Biochemist: The target is the glutamate-rich protein GrpB from Bacilli: MTRKITVVPPQKSWAKQYEQEKIRLKEIFTRQIIDIHHIGSTAIKNCQSKPVIDILLVVKEIQSVDMHNQEMQKNGYECLGENGISGRRFFSKGGDNRSHHLHVFQEGNPEIHRHLLFRNFMNSHLEEAIAYSQLKVELANKFAYDAESYSVGKDEFIKNIDQKAQKWYDKIR

The starting nanobody, numbered sequentially rather than by an antibody scheme, is: QLQLVESGGGLVQAGGSMRLSCAASRNIANYGMGWHRQAPGKQRELVAKIHYDSPRYADSVKGRFTISRDNTKNTVYLQMNSLKVEDTAVYYCAAVSVFTGRLYWGQGTQVTVSS

Modelled complex:
Amino acid sequence: MTRKITVVPPQKSWAKQYEQEKIRLKEIFTRQIIDIHHIGSTAIKNCQSKPVIDILLVVKEIQSVDMHNQEMQKNGYECLGENGISGRRFFSKGGDNRSHHLHVFQEGNPEIHRHLLFRNFMNSHLEEAIAYSQLKVELANKFAYDAESYSVGKDEFIKNIDQKAQKWYDKIR
Amino acid sequence: QLQLVESGGGLVQAGGSMRLSCAASRNIANYGMGWHRQAPGKQRELVAKIHYDSPRYADSVKGRFTISRDNTKNTVYLQMNSLKVEDTAVYYCAAVSVFTGRLYWGQGTQVTVSS
């Protein structure tokens, strides 16, 4: 289904929406959870984004996540498997009115740190957050009904930020 | 709370070898691990660190020291070869949480290299 891409200013409600969904996810996954985080653009200050809450869930064993697929579906999630990233389980809530994306990784997966480091770097570097925000506004205007082109348009910026964030992390650690 | 305990230090002649171990009280899969050292009258300095499977070394130890980790044993190692008198220091294990960035230190183990 084709969905209009809308990029909006930061919303105070996003942190609350994350916390509310965190509670629901803890009830579903219970003792398998190692940690859970608000990630993505809605967790970055000074960055416009699609109003979709990205959540990172860290579990002990990734295969155990598949036993919860029926419960996830009962809670409005579509179960999308790895969806392009090996070792991930990806869930999308809300159908055409996307509200949440859930990214599940097994502890020790390097993707965990990549996501957290991206968020933390952008929250520490105002100029980069503004640049990313401006890029997304431009892409949303250009590719309003083309989610694939919108996503591809961000790729080089994101790769550049991941490299800068790694260098920044290496300096402070 | 993560606790780190170093072992394997002691006295060794220059040119010799020594292996340090760092036992962690919890699963280290979600920590960046490293070794620092502090010689008498000097600042603590990075020796080696390992982020997942990617090691990095201080220039002064490249080619002589090897850091490795065994997540199944919650242990990090520092193999030190071709030891020099200037390697004499207290060696500290360090861990950085991937989730919080919090830094944890061990109590240190003395390495003394005699000529």
């Amino acid at each position: 289904m084709t969905r209009k891409i809308t990029v909006v200013p930061p919303q105070k409600s996003w942190a609350k929406q994350y916390e509310q969904e965190k509670i629901r996810l803890k009830e579903i996954f219970t003792r398998q959870i190692i940690d859970i985080h608000h990630i993505g653009s809605t967790a970055i200050k000074n960055c416009q984004s699609k109003p979709v809450i990205d959540i990172l869930l860290v579990v002990k064993e990734i295969q155990s996540v598949d036993m919860h697929n029926q419960e996830m579906q009962k809670n409005g999630y579509e179960c999308l498997g790895e969806n392009g990233i090996s070792g991930r389980r990806f869930f999308s809530k809300g159908g055409d009115n996307r509200s949440h994306h859930l990214h599940v990784f097994q502890e020790g997966n390097p993707e965990i740190h990549r996501h957290l480091l991206f968020r933390n770097f952008m929250n520490s570097h105002l100029e980069e957050a503004i640049a990313y925000s401006q890029l997304k506004v431009e892409l949303a205007n250009k590719f309003a009904y083309d989610a694939e082109s919108y996503s591809v348009g961000k790729d080089e910026f994101i790769k550049n930020i991941d490299q800068k964030a790694q260098k920044w992390y290496d300096k402070i650690r | 709370q993560l606790q780190l305990v170093e072992s394997g230090g002691g006295l060794v002649q220059a040119g010799g070898s020594m292996r340090l171990s760092c036992a962690a009280s919890r699963n280290i899969a979600n920590y960046g691990m490293g070794w620092h050292r502090q010689a008498p009258g000097k600042q603590r300095e990075l020796v080696a660190k390992i982020h997942y499977d990617s090691p990095r070394y201080a220039d002064s130890v490249k080619g002589r020291f090897t850091i490795s980790r065994d997540n199944t044993k919650n242990t990090v190692y520092l193999q030190m070869n071709s030891l020099k008198v200037e390697d004499t220091a207290v060696y500290y294990c360090a861990a950085v949480s991937v989730f919080t960035g919090r830094l944890y230190w061990g109590q240190g183990t003395q390495v003394t290299v005699s000529s």

Structural biologist: All the structures and binding effects we discuss are computed predictions, not measurements.

Biochemist: The binder's Phe99, in CDR3, rests against the target's Ile34, Asp35, His37, Val58 and Ile112. Does predicted binding rise with asparagine in its place?

Structural biologist: No, it falls sharply, and no reliable bound arrangement emerges. A small, polar amide probably cannot replace the ring on this largely hydrophobic patch. The starting design stays as our reference, the best so far.

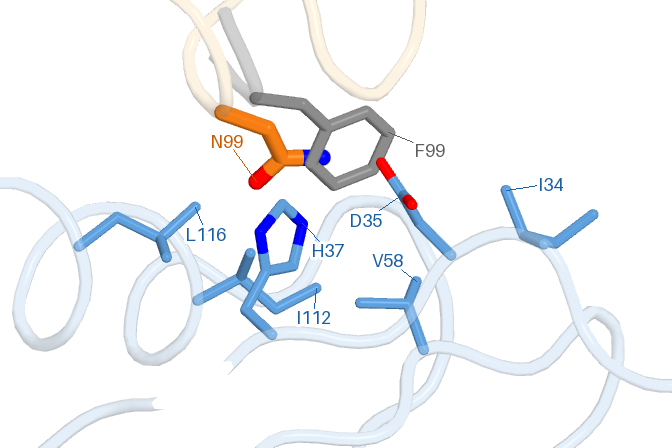
Asparagine (orange) in place of Phe99 (gray), laid onto the earlier design's pose, with target residues including Ile34, Val58 and Ile112 in blue. Throughout, dashed lines are the polar contacts of just the one model drawn; the discussion ignores those that don't recur across predictions.

Biochemist: In CDR2, His51 touches and hydrogen-bonds to the target's His113. Might a variant with serine there be expected to bind more poorly?

Structural biologist: Yes, much poorer binding is expected. Its placement on the target is uncertain, but serine may be too small to fill the space beside His113.

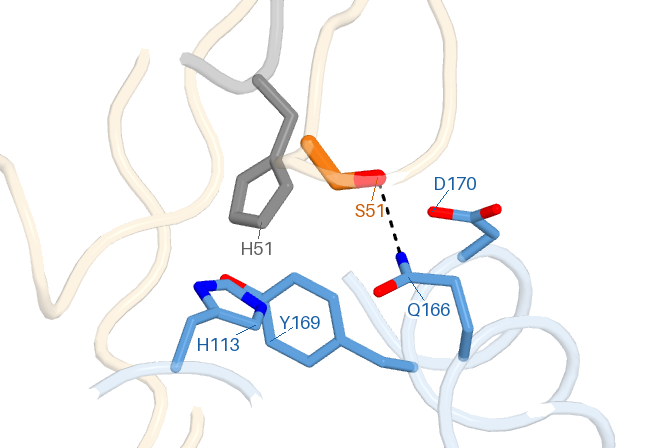
Serine in place of His51, with target residues His113, Gln166, Tyr169 and Asp170.

Biochemist: Arg56, also in CDR2, forms a salt bridge with the target's Asp170. If we swap in isoleucine, does the binder hold on any differently?

Structural biologist: Yes, it is predicted to lose much of its hold, and it has no dependable docked position. Isoleucine cannot pair with a carboxylate, so losing the bridge is the likely cost.

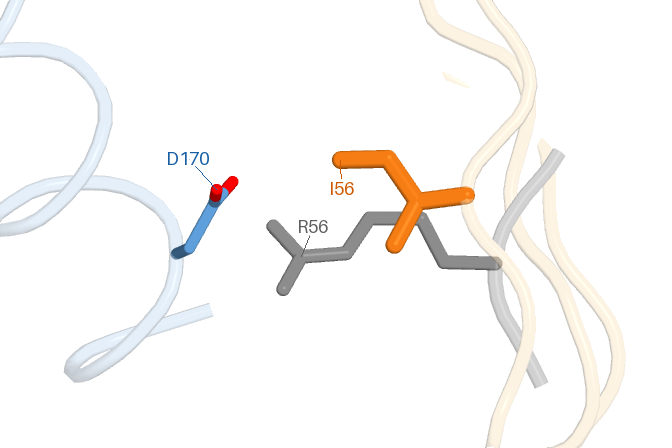
Isoleucine in place of Arg56, with the target's Asp170.

Biochemist: Would lysine in place of Arg56, opposite the same aspartate, be worth keeping?

Structural biologist: No, modelled binding declines, though less steeply than with isoleucine. The complex is too uncertain to show whether a bridge survives. Positive charge alone seems insufficient, and arginine's reach and broad hydrogen-bonding tip may matter too.

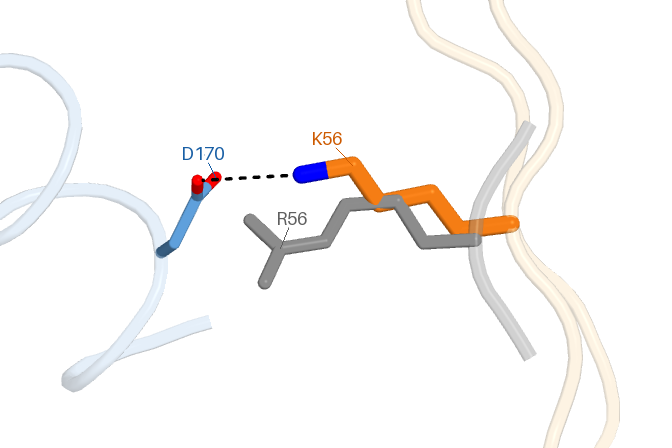
Lysine in place of Arg56, with the target's Asp170.

Biochemist: Gly101 in CDR3 hydrogen-bonds through its backbone to the target's Arg173. Does binding rise with phenylalanine there?

Structural biologist: Yes, predicted binding rises greatly. The backbone bond remains, and the ring settles against the target's Leu117, Asn120 and Tyr169, all in helices. It probably buries surface that glycine leaves uncovered. This variant becomes the reference.

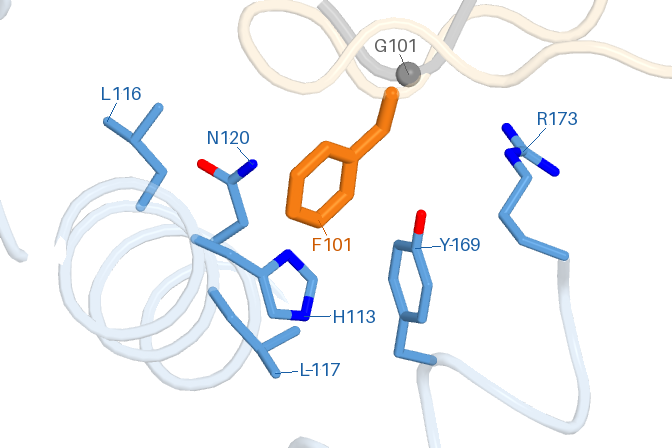
Phenylalanine in place of Gly101, with target residues including Leu117, Asn120, Tyr169 and Arg173.

Biochemist: Back at the binder's Phe99, on the target patch around Ile34, Val58 and Ile112, might valine be expected to weaken binding?

Structural biologist: Yes, it should bind far more poorly, and the model cannot place it with confidence. Valine is hydrophobic yet fares badly like asparagine, which suggests that the patch needs the ring's size or shape.

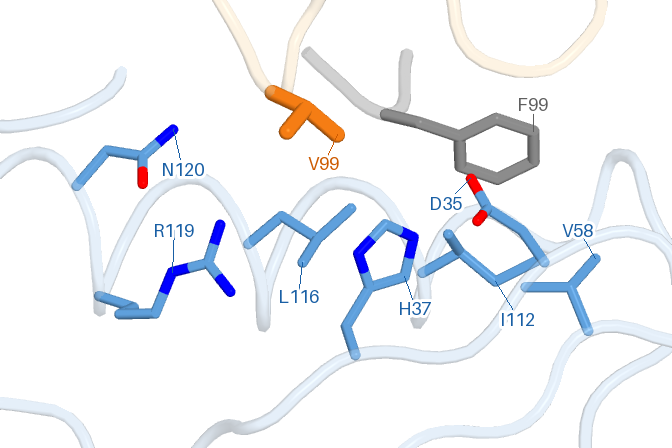
Valine in place of Phe99, with target residues including Asp35, His37, Val58 and Ile112.

Biochemist: Tyr52 in CDR2 lies against the target's Gly108, Asn109, Pro110 and His113, and hydrogen-bonds to the Asn109 backbone. If we swap in phenylalanine, does the hold change?

Structural biologist: Not really; the computed hold is about the same. The ring keeps its neighbours while the hydrogen bond disappears, so the hydroxyl apparently adds little. The reference retains tyrosine.

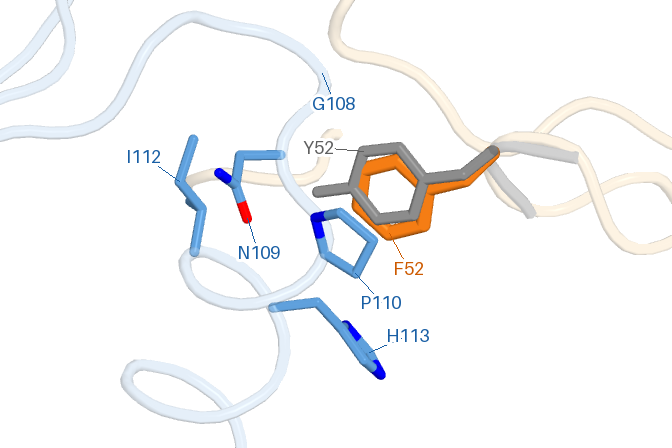
Phenylalanine in place of Tyr52, with target residues including Gly108, Asn109, Pro110 and His113.

Biochemist: The binder's Phe101 meets the target's Leu117, Asn120 and Tyr169, with its backbone bonded to Arg173. Would leucine there be worth adopting?

Structural biologist: No, predicted binding drops steeply, leaving no trustworthy picture of the contacts. Since both glycine and leucine trail phenylalanine, this surface seems to prefer a broad, flat ring.

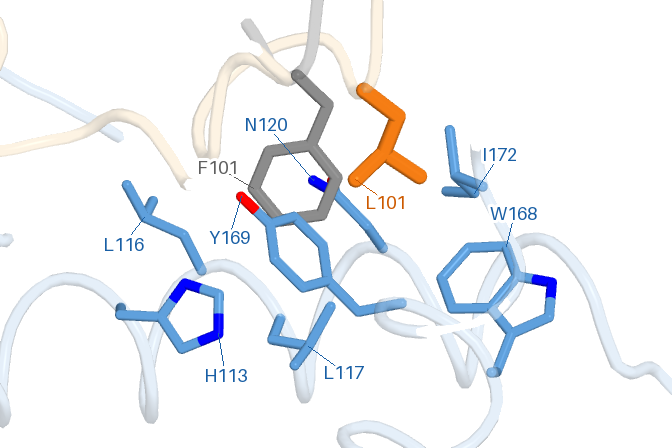
Leucine in place of Phe101, with target residues including Leu117, Asn120, Trp168 and Tyr169.

Biochemist: Val96 in CDR3 sits against the target's Tyr169 and Arg173. Does binding rise with glutamine in its place?

Structural biologist: No, it is expected to fall a long way. No clear binding mode emerges, but a longer, polar side chain may fit badly where compact valine nestles.

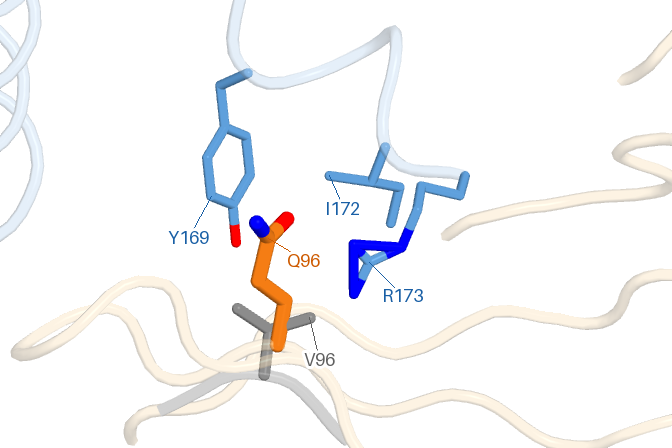
Glutamine in place of Val96, with target residues Tyr169, Ile172 and Arg173.

Biochemist: Might we expect poorer binding with phenylalanine in place of Arg56, the salt-bridge partner of the target's Asp170?

Structural biologist: Yes, poorer binding is expected. The ring finds no lasting contact with the target. Taken with isoleucine and lysine, that points to a specific fit between arginine and this aspartate.

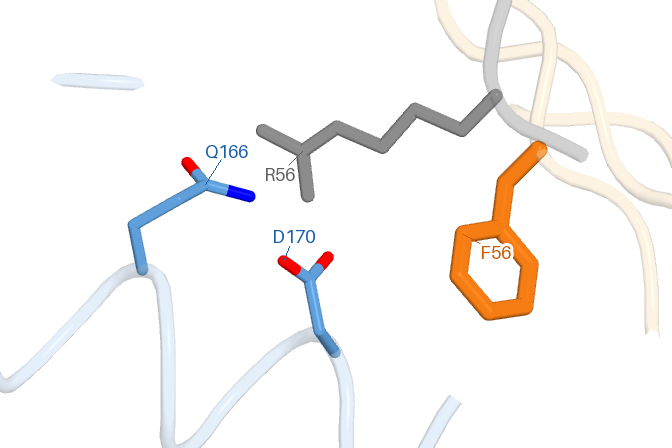
Phenylalanine in place of Arg56, with target residues Gln166 and Asp170.

Biochemist: Ala29 in CDR1 only grazes the target's Glu107 and Gly108. If we swap in isoleucine, does the binder hold on differently?

Structural biologist: Yes, it is predicted to hold on better. Isoleucine lies against both loop residues, although elsewhere the binder's Phe99 loses contact with the target's His37. The larger side chain plausibly closes a gap beside the loop. Ile29 joins Phe101 in the reference.

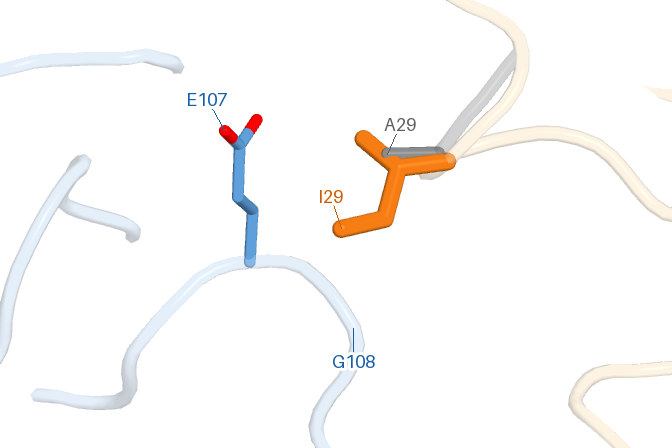
Isoleucine in place of Ala29, with target residues Glu107 and Gly108.

Biochemist: In this reference, the binder's His51 touches the target's His113 without a hydrogen bond. Would leucine in place of His51 be worth keeping?

Structural biologist: Yes, modelled binding improves. Leucine keeps the His113 contact, and the binder's Val98 regains a contact with that histidine that it has in the starting design. Given the serine result, position 51 seems to need bulk more than hydrogen bonding. Leu51 goes into the reference.

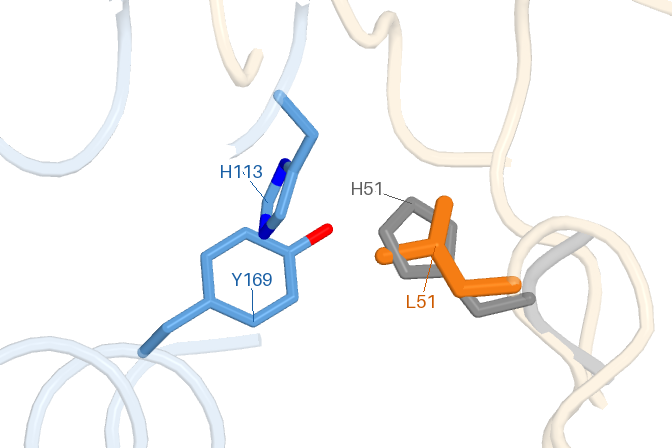
Leucine in place of His51, with target residues His113 and Tyr169.

Biochemist: So Val98 in CDR3 now leans on the target's His113. Does binding rise with tyrosine in place of that valine?

Structural biologist: No, computed binding falls. Tyrosine still touches His113, but the binder's Leu51 trades that histidine for the target's Tyr169. The bigger ring may disturb the fit around His113, so valine stays.

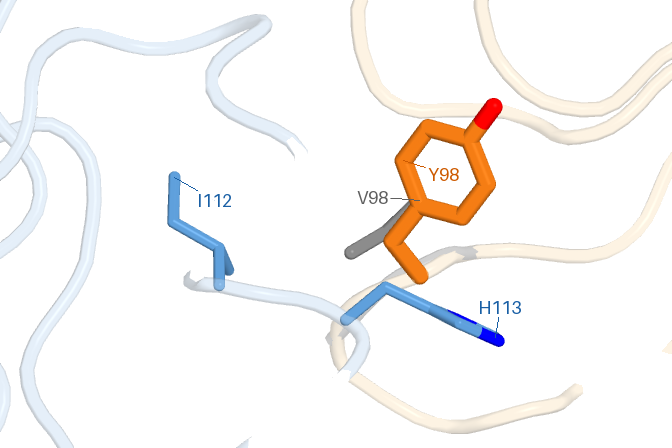
Tyrosine in place of Val98, with target residues Ile112 and His113.

Biochemist: Leu103 in CDR3 just brushes the target's Arg173. Might a variant with glutamine there bind more poorly?

Structural biologist: No, predicted binding is similar. Glutamine makes fuller contact with Arg173, but that apparently brings no net gain, and the reference is unchanged.

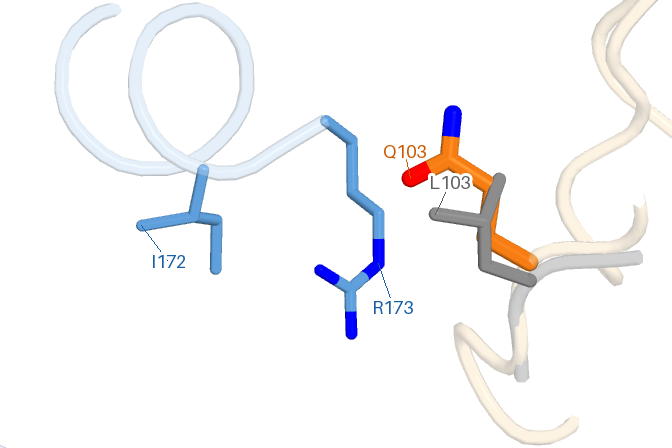
Glutamine in place of Leu103, with target residues Ile172 and Arg173.

Biochemist: Would valine in place of Leu103, at that same glancing contact, be worth adopting?

Structural biologist: Not especially; expected binding hardly changes. Valine also rests against the target's Arg173. With polar and nonpolar residues faring alike, this position probably contributes little, and leucine remains.

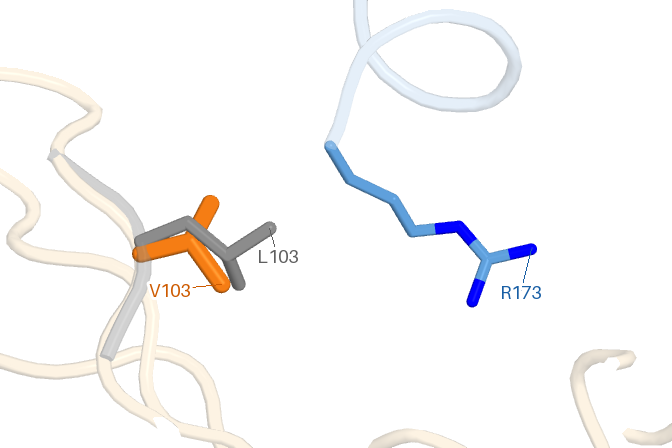
Valine in place of Leu103, with the target's Arg173.

Biochemist: Which design comes out best overall?

Structural biologist: The one with isoleucine in place of Ala29, leucine in place of His51 and phenylalanine in place of Gly101. It is predicted to bind far better than the start, and its interface is modelled with confidence. Its sequence is: QLQLVESGGGLVQAGGSMRLSCAASRNIINYGMGWHRQAPGKQRELVAKILYDSPRYADSVKGRFTISRDNTKNTVYLQMNSLKVEDTAVYYCAAVSVFTFRLYWGQGTQVTVSS

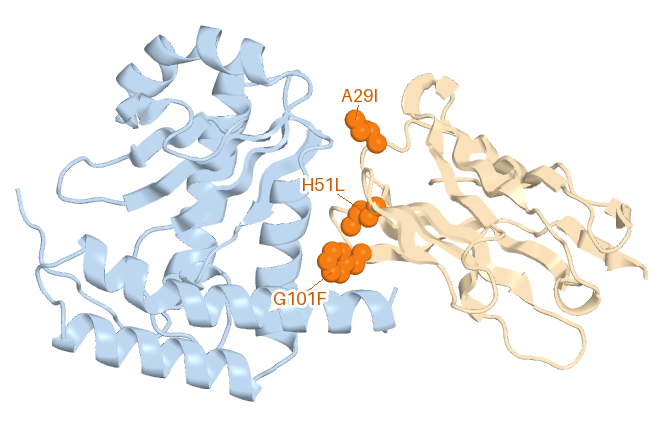
The whole final complex, with the target pale blue, the binder pale orange and the side chains that differ from the start as orange spheres.

Biochemist: What does this target want from a binder?

Structural biologist: The predictions favor aromatic anchors in CDR3. Phe99 covers the target's strand residues Ile34, Asp35 and Val58 along with helical Ile112, while Phe101 lies against the target's His113, Leu117, Asn120 and Tyr169. Around His113, they favor moderate hydrophobic bulk from the binder's Leu51 and Val98, with tyrosine or phenylalanine serving about equally at 52. Compact Val96 suits the spot beside the target's Arg173, and Ile29 adds contact with the target's loop at Glu107 and Gly108.

On the polar side, they favor arginine at binder position 56, paired with the target's Asp170. The binder's Lys49 also bridges to that aspartate, and its Asn30 hydrogen-bonds to the target's Glu107, though no swap tests either. Binder position 103 looks tolerant.

The predictions argue against giving up the binder's rings at 99 or 101, even for smaller hydrophobic residues, and against replacing Arg56, even with lysine. They also disfavor small, polar serine at 51, longer, polar glutamine at 96 and bulky tyrosine at 98.